Researcher: The target is MacpA, from Pseudomonadota: MNPERRNMYMEEIYTFVVSTLASSCKVQPGDIEPTTNLFADLGIDSVDFLDAVFCIEKHYDIRIPVGQWMSAVNEGNAAMTDYFVMEHFVAQIAARAAASA

The starting binder is this nanobody: QVQLQESGGGLVQAGGSLRLSCTTSGRTSRILAMSWFRQAPGEEREFVGAILPVNDDTYYADSVKGRFTISRDNAKNTFYLQMNSLKTEDTAVYYCAASDAGRVYSGRGLYGYWGQGTQVTVSS

The two are predicted to dock like this:
Amino acid sequence: MNPERRNMYMEEIYTFVVSTLASSCKVQPGDIEPTTNLFADLGIDSVDFLDAVFCIEKHYDIRIPVGQWMSAVNEGNAAMTDYFVMEHFVAQIAARAAASA
Amino acid sequence: QVQLQESGGGLVQAGGSLRLSCTTSGRTSRILAMSWFRQAPGEEREFVGAILPVNDDTYYADSVKGRFTISRDNAKNTFYLQMNSLKTEDTAVYYCAASDAGRVYSGRGLYGYWGQGTQVTVSS
């Protein structure tokens, strides 16, 4: 039985990610919106961000390959906004959680 | 608002292939995820796979990895499920679903837009 698959739990994921970012990155939850660029708009520290990622990975039992994402951006194969705008970031988490469930 | 229409279902022999299409219309620029689900009689709806339009990353349930491929044609507002090496266990109604930014922002469920479904029957 896996009730998370049936609802695809985006609303729960968004709320959890906001809470985790707020706690780990010392930002106000109210400053986080779907269109927020996590680095450009909030100025979060990359070390704090990786701490948040770790919490999210453990919670959903998934891998979030931030290193691969940054390599793609540095090589010109992706934009920072592909991964680090809040709604895109949440969509990545949701898809990985659904696939690993 | 987004409208989804599946097509391409039908009867196919085990080991065969079939391609499903999902055509999108309406406010499609706000779609964050496009997914395929399936439901066999008497069973719960099951995730099959997804594609994220921002970068075309794809994800698959373990039961279909290596056999099914999701792709999209942005010019035609269509995304596809290519199903190869079909098994009788793949028999189901297949649904396409979409999540948009409004659903993410409102905290509502991941997939607020669903097609009506298309039947895939795999015979032995």
């Amino acid at each position: 039985m896996n009730p998370e698959r049936r609802n695809m739990y985006m609303e729960e994921i968004y709320t959890f990610v906001v809470s985790t970012l707020a706690s780990s990155c010392k930002v106000q939850p109210g400053d986080i919106e779907p269109t927020t660029n996590l680095f450009a708009d909030l100025g979060i520290d990359s070390v704090d961000f990786l701490d948040a990622v770790f919490c999210i990975e453990k919670h959903y039992d998934i891998r979030i390959p931030v290193g691969q994402w940054m390599s793609a951006v540095n090589e010109g194969n992706a934009a920072m906004t592909d991964y680090f705008v809040m709604e895109h970031f949440v969509a990545q988490i949701a898809a990985r959680a659904a696939a690993s469930a | 608002q987004v409208q989804l229409q599946e097509s391409g279902g039908g009867l196919v022999q085990a080991g065969g292939s079939l391609r499903l299409s999902c055509t999108t219309s309406g406010r499609t620029s706000r779609i964050l995820a496009m997914s395929w689900f399936r439901q066999a009689p008497g069973e719960e709806r099951e995730f099959v796979g997804a594609i994220l339009p921002v970068n075309d990353d794809t994800y698959y349930a373990d039961s279909v990895k290596g056999r099914f491929t999701i792709s999209r044609d942005n010019a035609k507002n269509t995304f596809y499920l290519q199903m190869n090496s079909l098994k009788t266990e793949d028999t189901a109604v297949y649904y396409c679903a979409a999540s948009d930014a409004g659903r993410v922002y409102s905290g509502r469920g991941l997939y607020g837009y669903w097609g009506q479904g298309t039947q895939v029957t795999v015979s032995s």

Where does it sit?

Modeller: On a mostly helical surface. Its CDR2 loop meets the target from D82 to R96, CDR1 touches E87, CDR3 reaches M10, Y14 and P34, and the framework covers A98 and A99. Numbering is sequential along each chain, with no antibody scheme. All structures and binding outcomes here are computational estimates, and none has been measured.

Researcher: In the binder's CDR3, S99 only grazes target M10. What does S99F do?

Modeller: The modelled interaction gets stronger, and this mutant becomes the working design. The binder shifts and F99 rests against M10, probably burying nonpolar surface that the small, polar serine leaves uncovered.

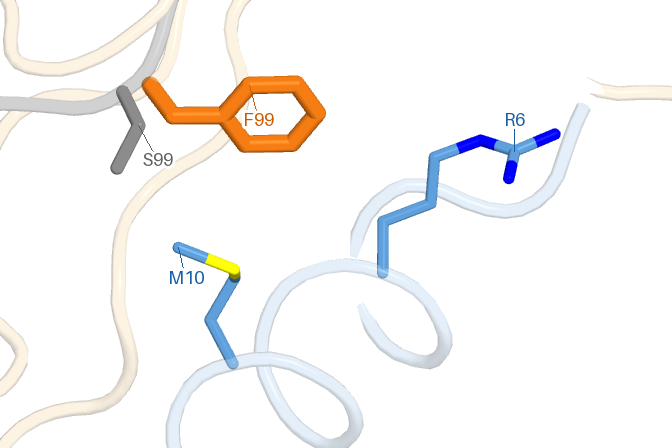
S99F beside target R6 and M10, with the old side chain gray, the new one orange and target residues blue. Throughout, dashed lines are the polar contacts of just the one model drawn; some don't hold up in repeat predictions, and the text doesn't count them.

Researcher: Binder L32, in CDR1, lies against target E87. What about L32K?

Modeller: Predicted affinity is lower, so leucine stays. K32 forms a salt bridge with E87, but the pose moves: binder R30 loses its own bridge to E87 and W114 leaves target R6, though F99 gains A91. The new charge pair seems merely to replace an existing one.

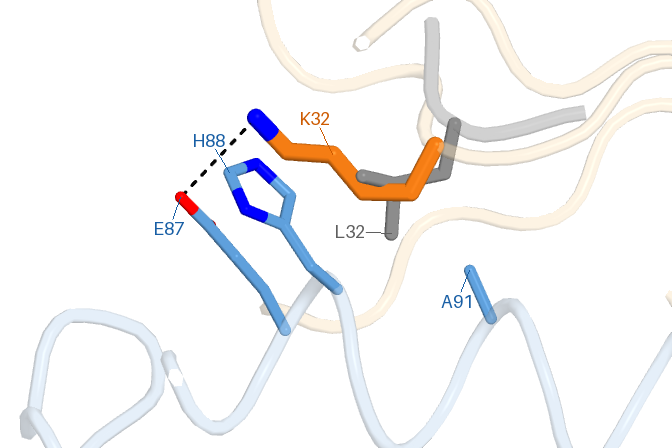
L32K with target E87, H88 and A91.

Researcher: And G109K, where the CDR3 glycine brushes target E11?

Modeller: That mutant is predicted to bind more weakly and is set aside. The lysine only skims target E4, N7, M8 and E11. With no salt bridge to either glutamate, it may add bulk for little return.

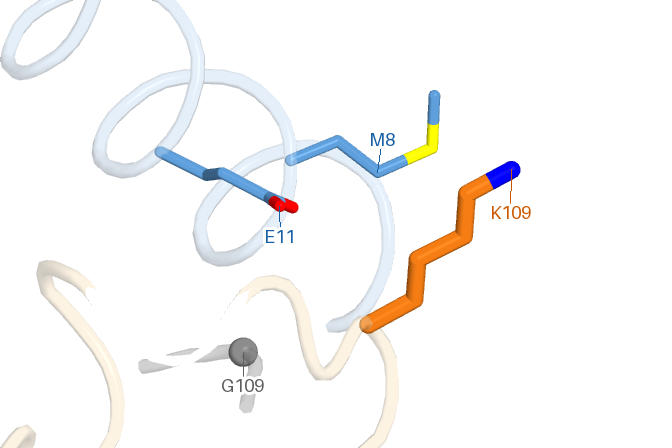
G109K near target M8 and E11, with the old binder laid onto the new pose.

Researcher: Binder F99 rests on target M10. How does F99Y compare?

Modeller: Predicted binding is about the same, and F99 remains. Tyrosine also covers M10, suggesting that the ring matters more than the hydroxyl. As the pose adjusts, binder N55 gains a hydrogen bond to target Y83, while W114 loses R6.

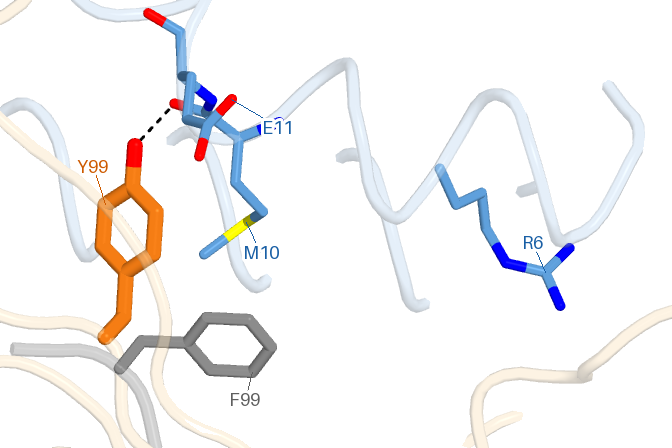
F99Y with target R6, M10 and E11.

Researcher: Binder Y59 hydrogen-bonds to target Q92 and R96 and lies against A95 and R96, while G112 in CDR3 grazes N7. What happens with Y59K plus G112K?

Modeller: The modelled interaction gets much weaker, and neither edit is kept. No reliable pose emerges. Replacing the CDR2 ring with a positive charge near R96 could be costly, but the two edits cannot be separated.

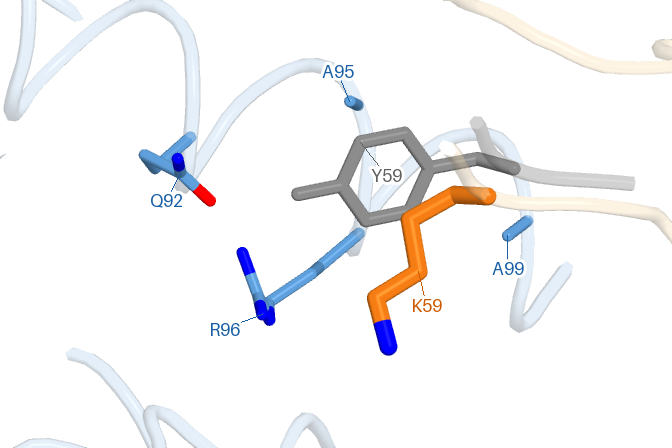
Y59K with target Q92, A95, R96 and A99.

Researcher: In CDR2, L52 sits against target A91 and Q92. What follows from L52T?

Modeller: Predicted affinity is far lower, so the working design is unchanged. The binder cannot be placed with confidence. Threonine is shorter and more polar, and presumably covers this stretch of helix poorly.

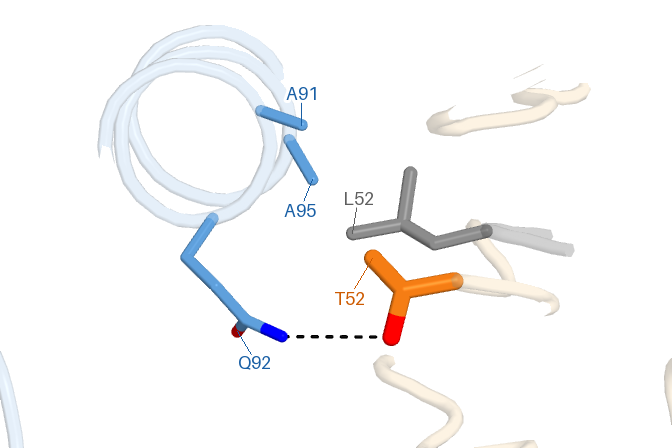
L52T with target A91, Q92 and A95.

Researcher: Nearby, binder V54 contacts target D82 and H88. How does V54T fare?

Modeller: It is predicted to diminish binding, and valine stays. T54 keeps D82 but loses H88. The two side chains are similar in shape, so the likely cost is trading a methyl group that suits the histidine ring for a hydroxyl.

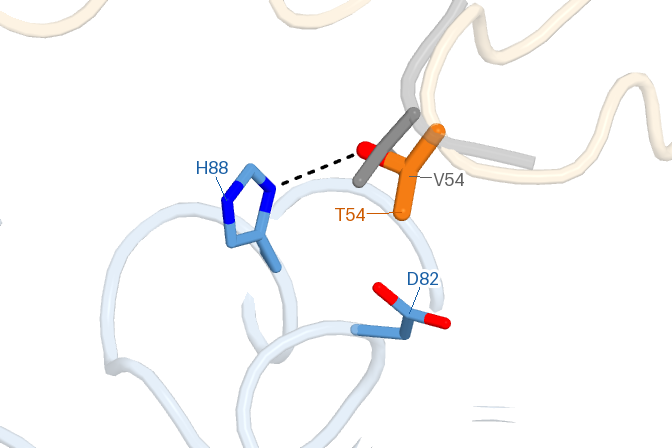
V54T with target D82 and H88.

Researcher: Y111, in CDR3, makes only glancing contact with target N7. What about Y111F?

Modeller: Predicted affinity hardly moves, and Y111 is retained. Phenylalanine grazes N7 just as lightly, so the hydroxyl appears to contribute little.

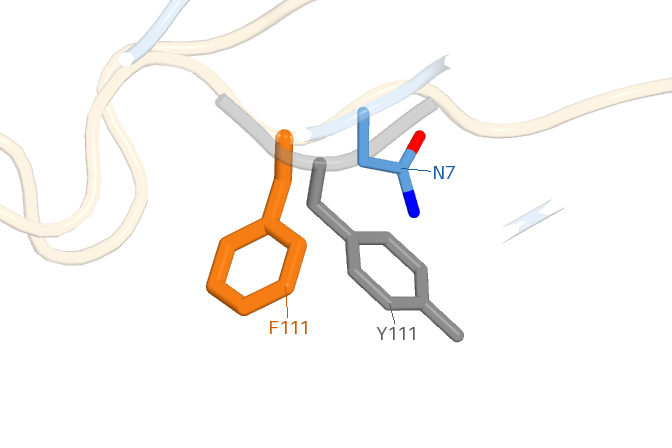
Y111F beside target N7.

Researcher: Binder D57, in CDR2, hydrogen-bonds to target Q92. What does D57G do?

Modeller: The mutant is predicted to bind more weakly, so aspartate stays. Glycine has no stable target contact. In the shifted pose, binder V54 loses target H88, although L52 gains A95 and A101 gains E87. The missing hydrogen bond and a looser loop may both contribute.

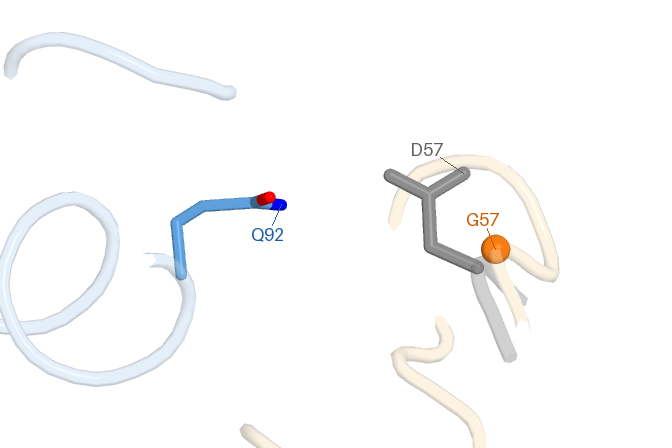
D57G beside target Q92.

Researcher: Back to binder L32, against target E87. What about L32F?

Modeller: Predicted affinity is much lower, and the edit is dropped. There is no trustworthy pose to inspect, but a rigid aromatic ring may be too bulky here.

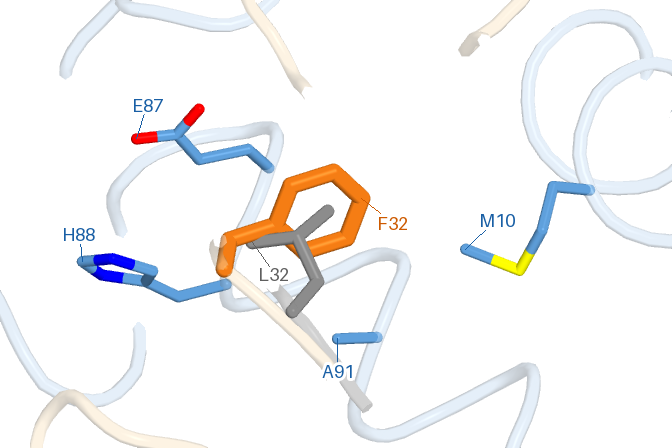
L32F with target M10, E87, H88 and A91.

Researcher: And L32G, at that same contact with E87?

Modeller: The modelled interaction gets far weaker, again without a dependable pose, and L32 stays. Glycine removes the side chain altogether. Taken with lysine and phenylalanine, this suggests a preference for leucine's size and nonpolar shape.

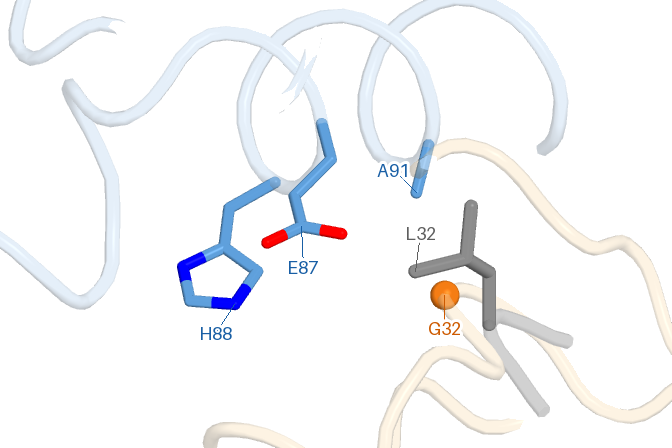
L32G with target E87, H88 and A91.

Researcher: In CDR3, A101 brushes target E87 and Y105 now lies on Y14. What do A101R and Y105L do together?

Modeller: They are predicted to boost binding, and both join the working design. R101 forms a salt bridge with E87, and L105 contacts Y14 and P34. The pose shifts, bringing binder F99 onto target A91 and V104 onto P34, while R30 loses its bridge to E87 and W114 leaves R6. Arginine's reach or leucine's fit could explain the gain; this mutant alone cannot say which.

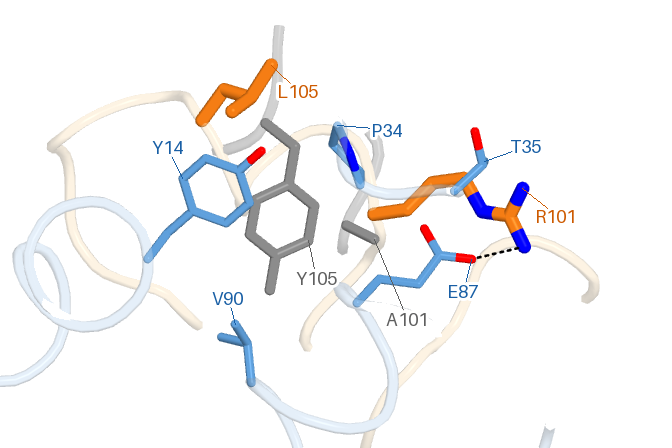
A101R and Y105L with target Y14, P34, T35, E87 and V90.

Researcher: Binder L52 still touches target A91 and Q92. How does L52F compare?

Modeller: This mutant is predicted to bind far more tightly and becomes the working design. F52 spans A91, Q92 and A95. Binder F37 gains target A98, F47 gains A95 and V54 gains D82, though D57 and Y59 lose their hydrogen bonds to Q92. The small alanines probably leave a flat, nonpolar patch on the helix that suits a broad ring.

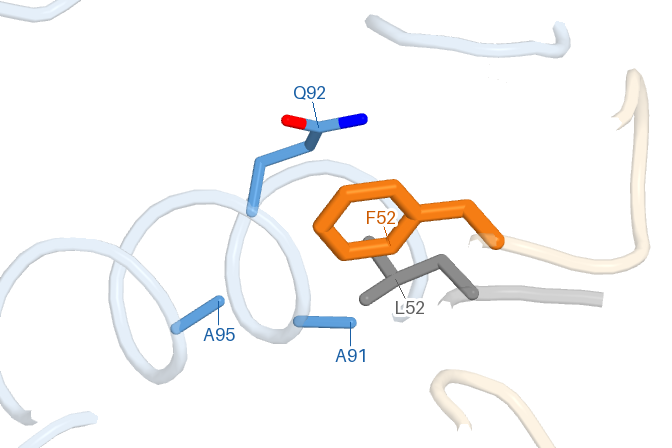
L52F with target A91, Q92 and A95.

Researcher: Binder L105 contacts target Y14 and P34. What if L105Y restores the tyrosine?

Modeller: The modelled interaction is essentially unchanged, so L105 stays. Tyrosine keeps only P34, and binder G109 loses a backbone hydrogen bond to target E11. Since either residue serves, A101R probably supplied the paired edit's gain, although this comparison has F52 present.

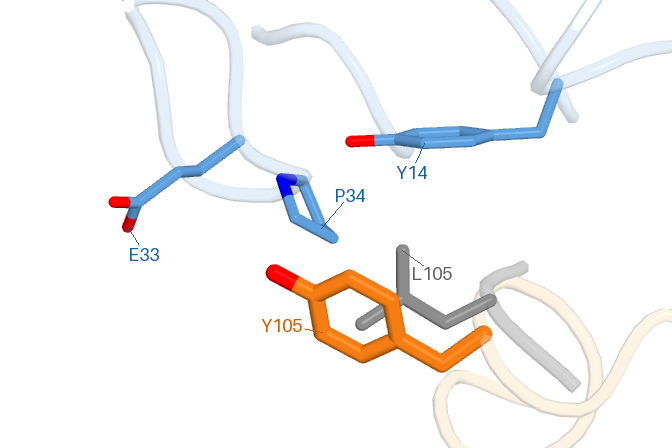
L105Y with target Y14, E33 and P34.

Researcher: With binder F52 across target A91, Q92 and A95, what does F52T do?

Modeller: It is predicted to diminish binding sharply, and F52 remains. As with L52T, no credible pose results, consistent with this patch needing a larger nonpolar partner.

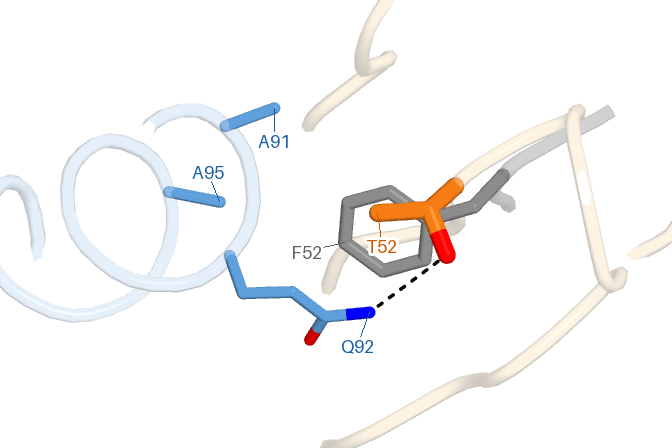
F52T with target A91, Q92 and A95.

Researcher: Binder L32 rests on target E87, and G107 in CDR3 skims E11. What about L32V with G107E?

Modeller: Predicted affinity is far lower, and neither is carried forward. V32 touches E87 and A91, while E107 only grazes E11. The binder moves: V104 and L105 both lose target Y14, F99 trades A91 for M10, and W114 regains R6. The shorter valine or repulsion between E107 and E11 could be responsible, but neither edit appears alone.

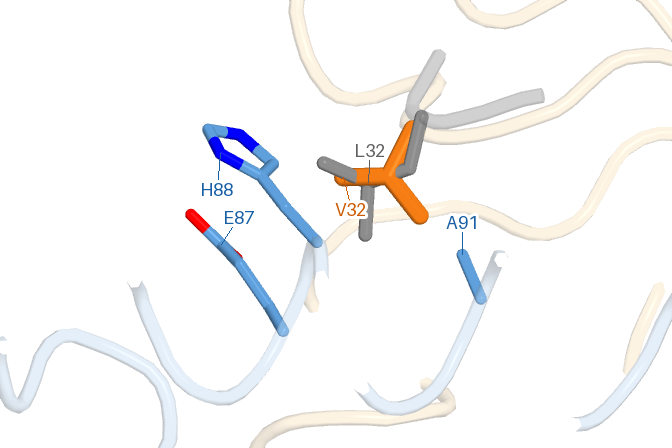
L32V with target E87, H88 and A91.

Researcher: Binder F52 covers target A91, Q92 and A95, and R101 lies against E87 in a salt bridge. How do F52T and R101A fare together?

Modeller: The mutant is predicted to bind much more weakly and is not kept. Its placement is uncertain. F52T alone already causes a large loss, so this says little about R101A.

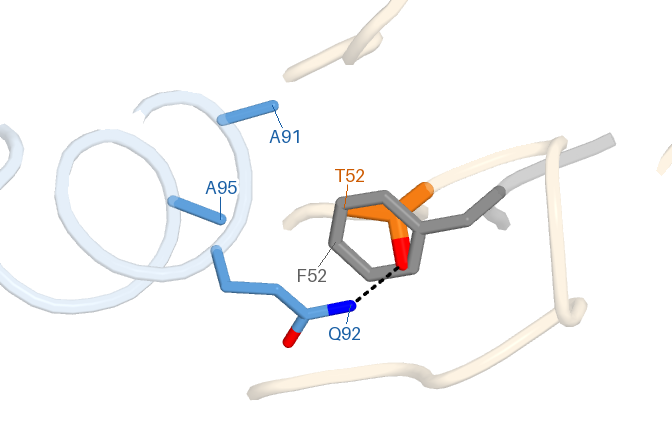
F52T, from the paired edit, with target A91, Q92 and A95.

Researcher: And F52I, replacing the ring on that same patch?

Modeller: The modelled interaction gets much weaker, so phenylalanine stays. I52 reaches only A91. In the altered pose, binder D57 and Y59 regain hydrogen bonds to target Q92 and N55 settles against Y83, but F37 loses A98, F47 loses A95 and N55 loses its hydrogen bond to D82. Being nonpolar is apparently insufficient; the ring's breadth seems to matter more than those Q92 bonds.

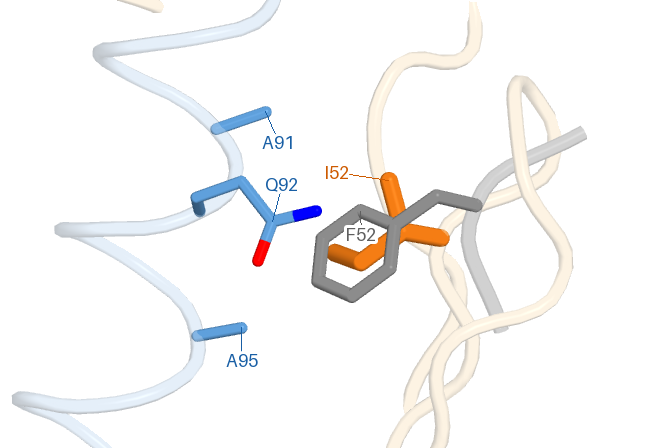
F52I with target A91, Q92 and A95.

Researcher: Which design ranks best overall?

Modeller: The one carrying L52F, S99F, A101R and Y105L, which has a confidently modelled interface and is predicted to bind far more tightly than the start. Its sequence is: QVQLQESGGGLVQAGGSLRLSCTTSGRTSRILAMSWFRQAPGEEREFVGAIFPVNDDTYYADSVKGRFTISRDNAKNTFYLQMNSLKTEDTAVYYCAAFDRGRVLSGRGLYGYWGQGTQVTVSS

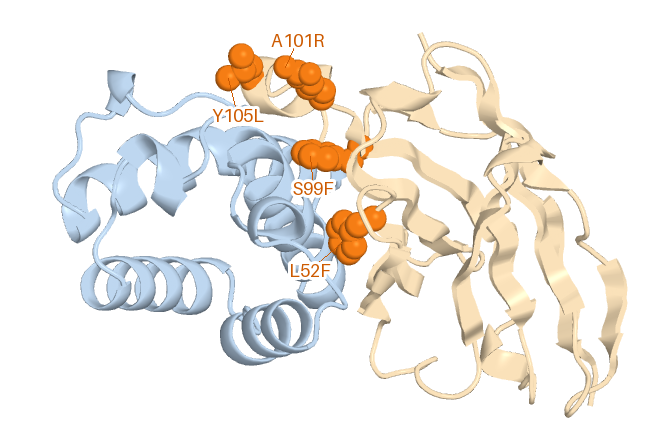
The whole final complex, with the target pale blue, the binder pale orange and side chains that differ from the start as orange spheres.

Researcher: What does this target want from a binder?

Modeller: The predictions favor aromatic rings against its alanine-rich helix. Binder F52 matters most clearly, covering target A91, Q92 and A95, with framework F37 and F47 extending the cover to A98 and A99. F99 ends up on target A91 and A94, and tyrosine serves similarly in an earlier background.

At target E87, they favor arginine at binder position 101 for a salt bridge and leucine at 32 for shape. In CDR2, they support keeping nonpolar V54, hydrogen-bonding D57 and, less certainly, Y59. Position 105, by target Y14 and P34, accepts leucine or tyrosine.

They disfavor threonine or isoleucine at 52, glycine, phenylalanine or lysine at 32, and lysine at 109, as well as the pairs Y59K with G112K and L32V with G107E. A nearby opposite charge or an extra hydrogen bond does not ensure higher predicted affinity, especially when existing contacts are lost in exchange.